# Substitutions in an antibody Fv directed at Cas2

The target was the CRISPR-associated endoribonuclease Cas2 from *Ferroacidibacillus organovorans*.

Target sequence: MAIGRSFYLICYDIRDQKRWRKCHKLLKSYGAPLQYSIFQCHLSKTTMSKLRWELSVIFAEEDSLLIAPIHDADVNRIVQWNVKNIIEKKEDRFKLF

Starting Fv, with VH and VL each numbered sequentially: VH: DVQLKQSGSSLVQPSQSLSVTCTVSGFSLTGYYVHWVRQSPGKGLEWLGVIYILGNTDYNAAFISRLSITKDNSKSQVFFKMNSLQARDTAIYYCARERFDLDADDGIDYWGQGTSVTVSS VL: DIQVTQTPSSLSASLGGKVTITCKTSQDVYNFLAWYQHKPGKGPRLLIHYASTLQPGIPSRFSGSGSGRDYSFSISNLEPEDIATYYCLQDFPSDTFGGGTKLEIK

Predicted complex (target, then binder):
């Protein structure tokens, strides 16, 4: 039984410049930006739970957050055009994801 | 209390590599980002890169092809490596801590003592 | 990459006077710009972050302002301890220092 990490898209809309910067810098620790307010992450459920809590500390009522898990079978089916940090499954030679 | 102590070579021949180790105390690398910055004659301060809490990195585009930042949280060490040094890379190299606090303002607050690097021509 | 142009490269001013340093960025940086003081033999010292917010413990004679692509930093009532090189740092989405301004006091 594979116990491990899932891919997530994390999309946010933050109405305050300071909170937006804070969120972006938090997410740099967990994943890589795909667009201005969209990150990919490859995390365990436990780590995602920690990230969700940290995001809840940053976000205000006017902000919005979308976290979409991506099933492993679908990762290579994602259509990507001009993406700086492509989403892909990699061999187990990356120690950071 | 909070301290960043740097080691590494001081004199490097052209085309060789620079390695600097930044050993931290008074805080955990699992809670802070570490930046690398250099001060060169005539150019002042120049940002080189950062390593984030989980080991992701960002690099200055001008250096990305020859720069590597890694860390070992259990040893409280950050490792800086830059390849293919030339005379223009003569500088003082610093590691620096960035506070990341969910409730407070951020900033690079503590700096290492600097590692003076001379690239002989 | 975001370009940061800091002017002037050097300044000379009298004690008790005021100086102003500017940084221009090649694109909007949304006030993600900080000001540092750097003296020989020491690491840089953060004075101002988010364009205008003074760090705790920094005297109010230091100030910052600006928005968009145009940012300013001022020191009033200049003191001998203010002799230093000053840098802006743009820190989003990447980090870029300005070229620096060497301040001398006559």
């Amino acid at each position: 039984m594979a116990i491990g990490r899932s891919f997530y898209l994390i999309c946010y809309d933050i109405r305050d410049q300071k909170r937006w910067r804070k969120c972006h810098k938090l997410l740099k620790s967990y994943g890589a930006p795909l667009q201005y307010s969209i990150f990919q992450c490859h995390l365990s459920k436990t780590t995602m739970s920690k990230l969700r809590w940290e995001l809840s500390v940053i976000f205000a009522e006017e902000d919005s957050l979308l976290i979409a898990p991506i099933h492993d079978a679908d990762v290579n089916r994602i259509v990507q055009w001009n993406v700086k940090n492509i989403i892909e499954k990699k061999e187990d030679r990356f120690k950071l994801f | 209390d909070v301290q960043l102590k740097q080691s590494g070579s001081s004199l490097v021949q052209p085309s060789q590599s620079l390695s600097v180790t930044c050993t931290v105390s008074g805080f955990s690398l699992t809670g802070y980002y570490v930046h690398w910055v250099r001060q060169s004659p005539g150019k002042g301060l120049e940002w080189l890169g950062v390593i984030y809490i989980l080991g992701n990195t960002d690099y200055n585009a001008a250096f990305i092809s020859r720069l590597s930042i890694t860390k070992d949280n259990s040893k409280s060490q950050v490792f800086f490596k830059m390849n293919s040094l030339q005379a223009r890379d003569t500088a003082i190299y610093y590691c620096a801590r960035e506070r990341f606090d969910l409730d407070a303002d951020d900033g690079i607050d503590y700096w290492g003592q600097g590692t003076s690097v001379t690239v002989s021509s | 990459d975001i370009q940061v142009t800091q002017t002037p490269s050097s300044l000379s001013a009298s004690l008790g006077g005021k100086v102003t340093i500017t940084c221009k960025t090649s694109q909007d940086v949304y006030n993600f710009l900080a000001w540092y003081q750097h003296k020989p033999g020491k690491g840089p010292r953060l004075l101002i972050h988010y364009a205008s917010t003074l760090q705790p413990g920094i005297p109010s004679r230091f100030s910052g302002s600006g928005s968009g692509r145009d940012y300013s930093f001022s020191i009033s009532n200049l003191e001998p301890e203010d002799i230093a090189t000053y840098y802006c740092l743009q820190d989003f989405p990447s980090d870029t220092f300005g070229g620096g301004t060497k301040l001398e006091i006559k």

All structures and binding outcomes were computational predictions rather than measurements.

## VH Y52G + VL F32R

In the starting design, which served as the first lead, VH Tyr52 lay against target Lys28 and Ser29, and VL Phe32 against target Gln17 and Arg21. The substitutions were predicted to destabilize the complex severely. No reliable binding pose emerged. Removing two aromatic contacts while adding positive charge near target Arg21 was a plausible cause.

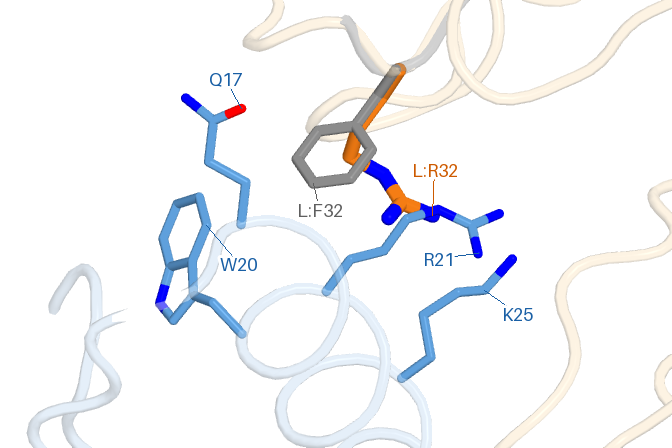
VL F32R overlaid on the earlier pose near target Gln17, Trp20, Arg21 and Lys25, with the old side chain gray, the new one orange and target residues blue. In every panel, a dashed line is a polar contact in that particular model; the text follows the consensus of the predictions, so the two can differ.

## VH Y52R + VL Y50D

This variant replaced VH Tyr52 along with VL Tyr50, which hydrogen-bonded to target Gln17 and touched Lys18. It was expected to bind less tightly than the current lead. VL Asp50 formed a salt bridge with target Arg21, but VH Arg52 sat close to target Lys28, where repulsion may have outweighed that gain.

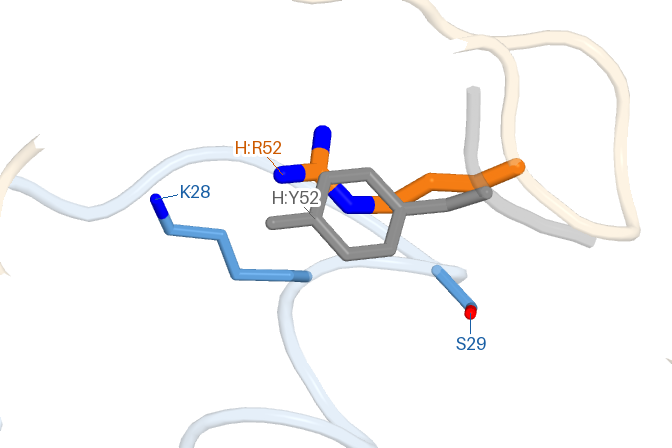
VH Y52R beside target Lys28 and Ser29.

## VH Y52Q + VH D106E

VH Tyr52 became glutamine, and VH Asp106, which bridged target Arg21 and Lys22 from CDR-H3, was lengthened. The modelled grip was looser than the current lead's. VH Gln52 kept the tyrosine's neighbours and hydrogen-bonded to the target Ser29 backbone, while VH Glu106 paired with target Arg21 and Lys25. The missing ring or the redirected charge could have been responsible.

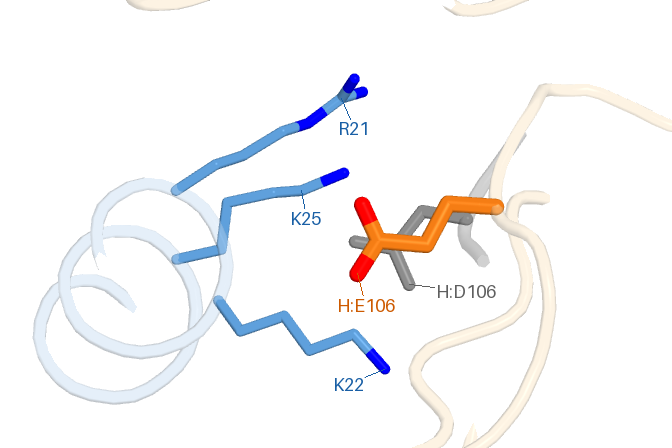
VH D106E with target Arg21, Lys22 and Lys25.

## VH Y52T + VH N56Y

Both substitutions fell in CDR-H2, where VH Asn56 hydrogen-bonded to the backbone of target Lys28 and Gly31. The predicted outcome was a far less stable complex. VH Tyr56 reached target Tyr30, Gly31 and His42, but VH Thr52 touched only target Lys28, and CDR-H3 lost packing against target Lys22 and Val57. Relocating the aromatic bulk may have disturbed the wider fit.

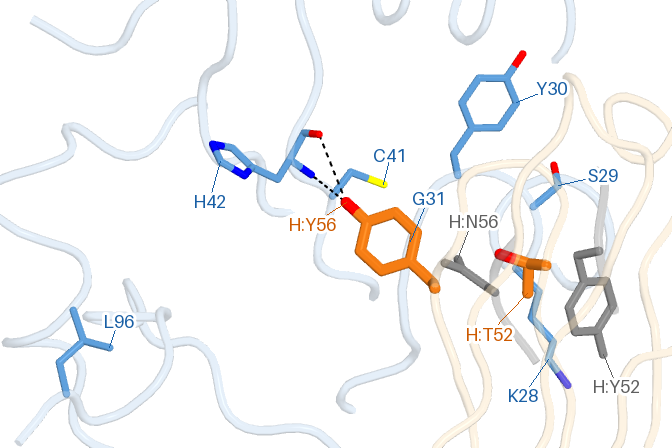
VH Y52T + VH N56Y near target Lys28, Ser29, Tyr30, Gly31 and His42.

## VL Y50R + VL F92L

VL Tyr50 was replaced together with VL Phe92, which rested on target Trp20 and His24 from CDR-L3. Binding was expected to weaken. Although VL Leu92 retained both partners and added target Arg21 and Lys25, VL Arg50 lost the hydrogen bond to target Gln17 and approached Lys18, probably incurring repulsion.

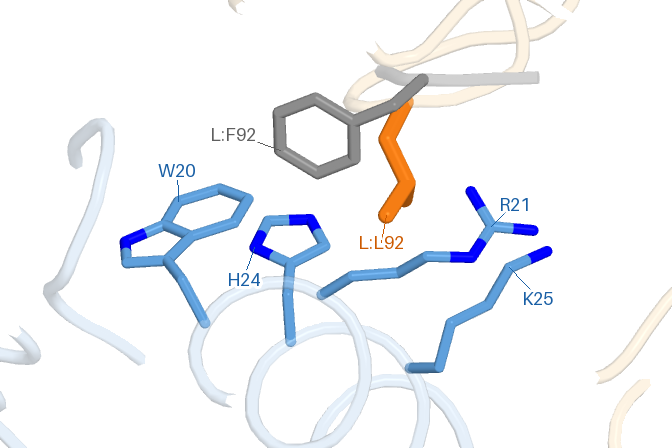
VL F92L with target Trp20, Arg21, His24 and Lys25.

## VH E98I + VH F100I

In CDR-H3, VH Glu98 paired with target Lys25, and VH Phe100 covered target Lys22, Lys25 and Leu26. With isoleucine at both positions, the Fv was predicted to hold more loosely than the current lead. The pose shifted, VH Ile98 found no lasting partner, and VH Ile100 made only a backbone hydrogen bond to target Arg21. Together, the original residues probably anchored the loop.

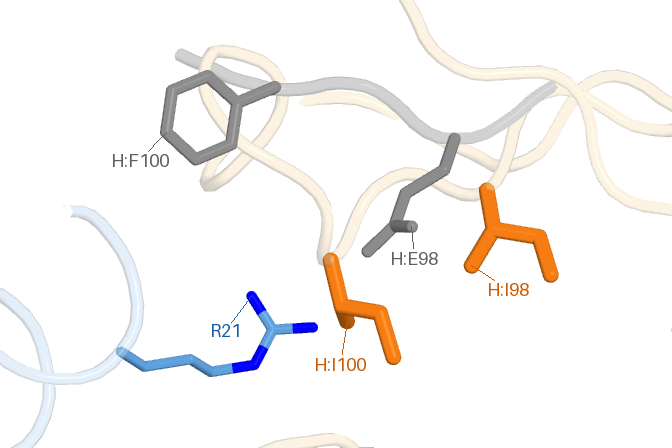
VH E98I + VH F100I near target Arg21, with the earlier binder overlaid on the new pose.

## VH N56G + VH L102Y

This variant removed the VH Asn56 side chain and enlarged VH Leu102, which nestled against target Trp53, Glu54, Val57 and Ile58. The computed effect was destabilizing. VH Gly56 made no stable contact, while VH Tyr102 gained a hydrogen bond to target Glu54 but left Trp53. Either loss could have contributed.

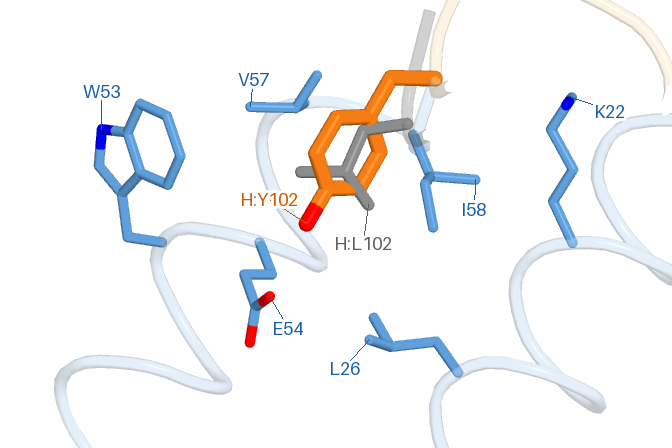
VH L102Y among target Trp53, Glu54, Val57 and Ile58.

## VH L54I + VH D58L

Within CDR-H2, VH Leu54 touched target Ser29 and Tyr30, and VH Asp58 paired with target Lys28. The variant was expected to bind much less tightly. VH Ile54 kept only target Tyr30, and VH Leu58 scarcely reached target Lys28. The broken salt bridge was a likely cost, although bonds from VH Tyr33 to target Lys25 and VH Asp106 to target Lys22 also disappeared.

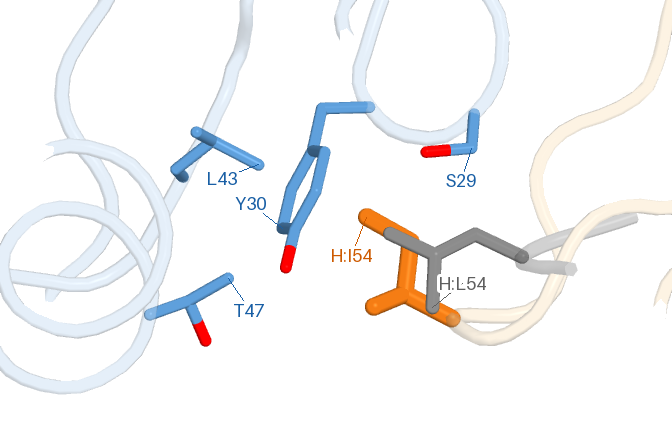
VH L54I near target Ser29, Tyr30, Leu43 and Thr47.

## VH F100W + VL Y50Q

VH Phe100, lying along the target's lysine-rich helix, received a larger ring, while VL Tyr50 lost its own. The predicted grip was looser than the current lead's. VH Trp100 gained no partners, VL Gln50 lacked the hydrogen bond to target Gln17, and VH Asp106 separated from target Lys22. The extra bulk apparently did not repay those polar losses.

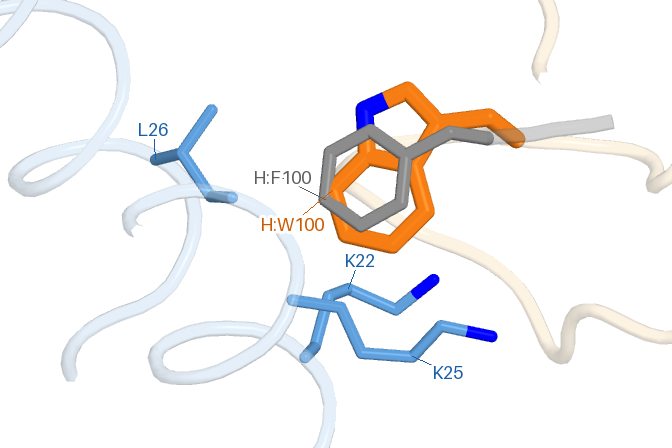
VH F100W against target Lys22, Lys25 and Leu26.

## VH L102Y + VL N31D

Tyrosine again replaced VH Leu102, now alongside a substitution at VL Asn31, which had no persistent target contact. Predicted stability was essentially unchanged, and the current lead was retained. VH Tyr102 again traded target Trp53 for a hydrogen bond to Glu54, and VL Asp31 grazed target Gln17. This suggested that VH N56G had been the earlier liability, although new backbone hydrogen bonds elsewhere might have masked a cost of the tyrosine.

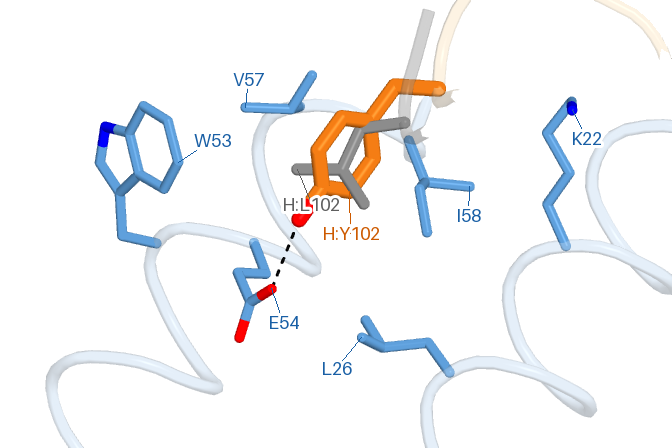
VH L102Y with target Lys22, Leu26, Trp53, Glu54, Val57 and Ile58.

## VH D105T + VL Y50R

Both original residues engaged target Lys18, VH Asp105 through a salt bridge and VL Tyr50 through packing. The variant was expected to bind less tightly. VH Thr105 fell out of contact, and VL Arg50 lay beside target Lys18, which had thus exchanged an attractive neighbour for a presumably repulsive one.

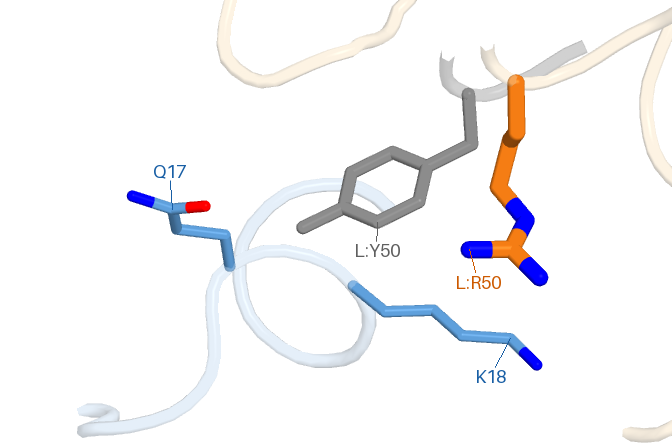
VL Y50R beside target Gln17 and Lys18.

## VH D106S + VL F92L

These substitutions removed the VH Asp106 carboxylate from target Arg21 and Lys22, and the VL Phe92 ring from target Trp20 and His24. The modelled hold was weaker than the current lead's. Neither new residue maintained contact. Since VL Leu92 had packed against the target in an earlier variant, its fit seemed to depend on its surroundings, and the lost salt bridges probably mattered too.

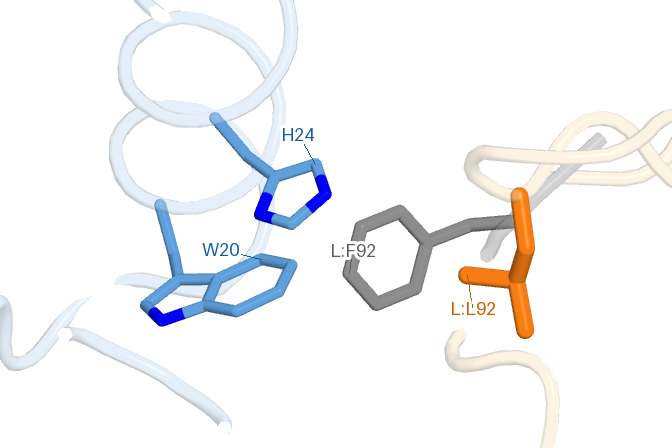
VL F92L near target Trp20 and His24.

## VH Y33F + VH D103R

VH Tyr33 in CDR-H1 hydrogen-bonded to the target Lys25 backbone, while VH Asp103 only brushed target Val57. The pair was predicted to stabilize the complex, and this variant became the current lead. VH Phe33 packed against target Lys25, and VH Arg103 against target Val57. Better packing may have explained the gain, although neither substitution was tested alone.

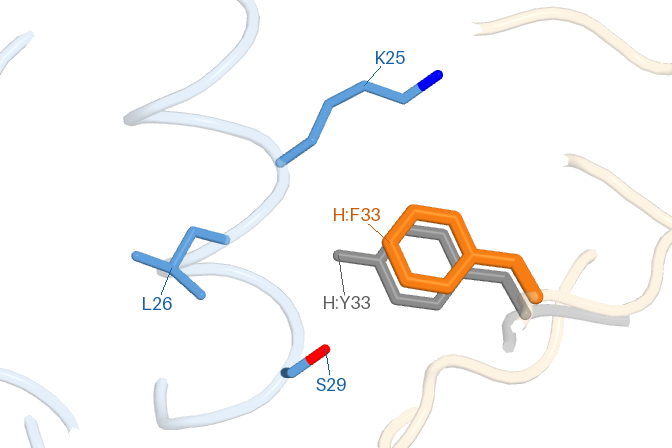
VH Y33F with target Lys25, Leu26 and Ser29.

## VH Y32S + VL F92D

In the new lead, VH Tyr32 had no regular partner, whereas VL Phe92 touched target Trp20, Arg21, His24 and Lys25. The variant was expected to bind more tightly, and both substitutions were carried forward. VH Ser32 remained out of contact and VL Asp92 only skimmed target Arg21, so their own contacts did not explain the result. Neighbours may have benefited: VL Asp91 gained bonds to target Arg21 and Lys25, and VL Phe32 reached target Lys18.

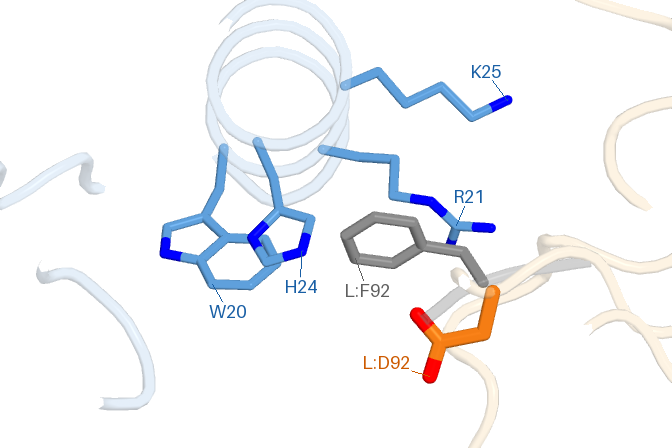
VL F92D near target Trp20, Arg21, His24 and Lys25.

## VH I53L + VL P93I

VH Ile53 made a backbone hydrogen bond to target Ser29, and VL Pro93 had no sustained contact. The variant was predicted to grip more tightly than the current lead, which it replaced. VH Leu53 kept the bond and added packing on target Ser29, while VL Ile93 covered target Trp20 and His24, vacated by VL Phe92. These contacts apparently outweighed the loss of the VL Asp91 salt bridges.

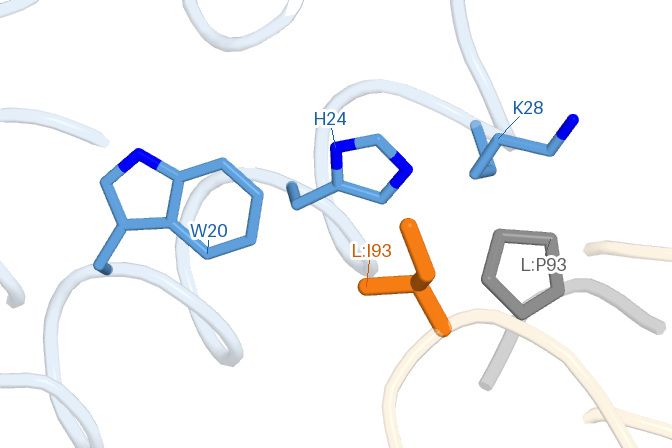
VL P93I with target Trp20, His24 and Lys28.

## VH E98Q + VL D92W

VH Glu98 still paired with target Lys25, and VL Asp92 now made a backbone hydrogen bond to target Arg21. Replacing them left predicted stability about the same, and the current lead stood. VH Gln98 lost its salt bridge, while VL Trp92 kept its bond and spread over target Gln17, Trp20 and Arg21. VH Asp106 also ceded its salt bridges to VH Asp105 and VL Asp91, so gains and losses may have cancelled.

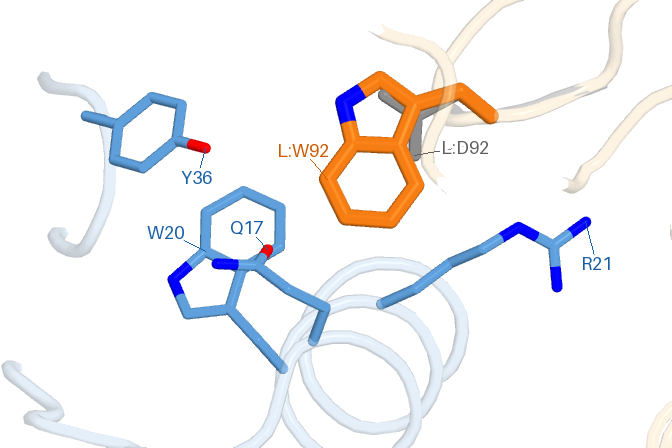
VL D92W among target Gln17, Trp20, Arg21 and Tyr36.

## The final design and the target's preferences

The best design carried VH Y32S + Y33F + I53L + D103R and VL F92D + P93I. Its interface was modelled with confidence, and it was predicted to bind far better than the starting Fv.

Final sequence: VH: DVQLKQSGSSLVQPSQSLSVTCTVSGFSLTGSFVHWVRQSPGKGLEWLGVIYLLGNTDYNAAFISRLSITKDNSKSQVFFKMNSLQARDTAIYYCARERFDLRADDGIDYWGQGTSVTVSS VL: DIQVTQTPSSLSASLGGKVTITCKTSQDVYNFLAWYQHKPGKGPRLLIHYASTLQPGIPSRFSGSGSGRDYSFSISNLEPEDIATYYCLQDDISDTFGGGTKLEIK

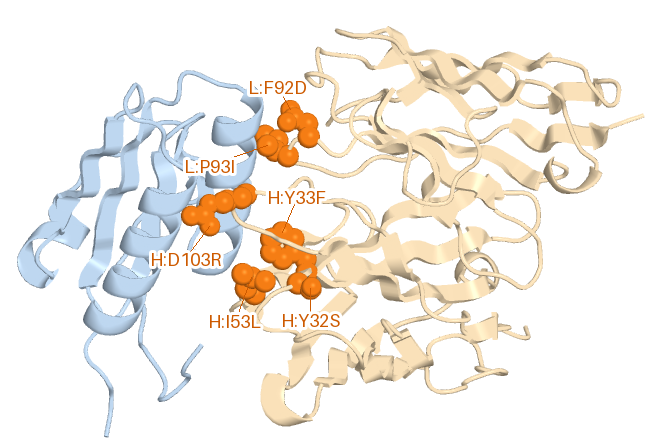
The final complex, with the target pale blue, the binder pale orange and the substituted side chains as orange spheres.

The predictions favored acidic side chains facing the target's basic helix: VH Asp58 for Lys28, VH Glu98 for Lys25, VH Asp105 for Lys18, and VH Asp106 for Arg21 and Lys22. They also favored aromatic rings along that helix, at VH Phe33, Tyr52 and Phe100 and VL Phe32 and Tyr50, with VH Asn56 hydrogen-bonding to the target backbone. Aliphatic residues suited the flanking patches: VH Leu53 and Leu54 near target Ser29 and Tyr30, VH Leu102 on target Trp53, Val57 and Ile58, and VL Ile93 on target Trp20 and His24. VL position 92 accommodated both aspartate and tryptophan.

The predictions disfavored replacing VH Tyr52, removing salt bridges without compensation, and placing arginine against the basic helix, although arginine was accommodated at VH position 103 beside target Val57. Because every variant carried two substitutions, these preferences for individual positions remained inferences.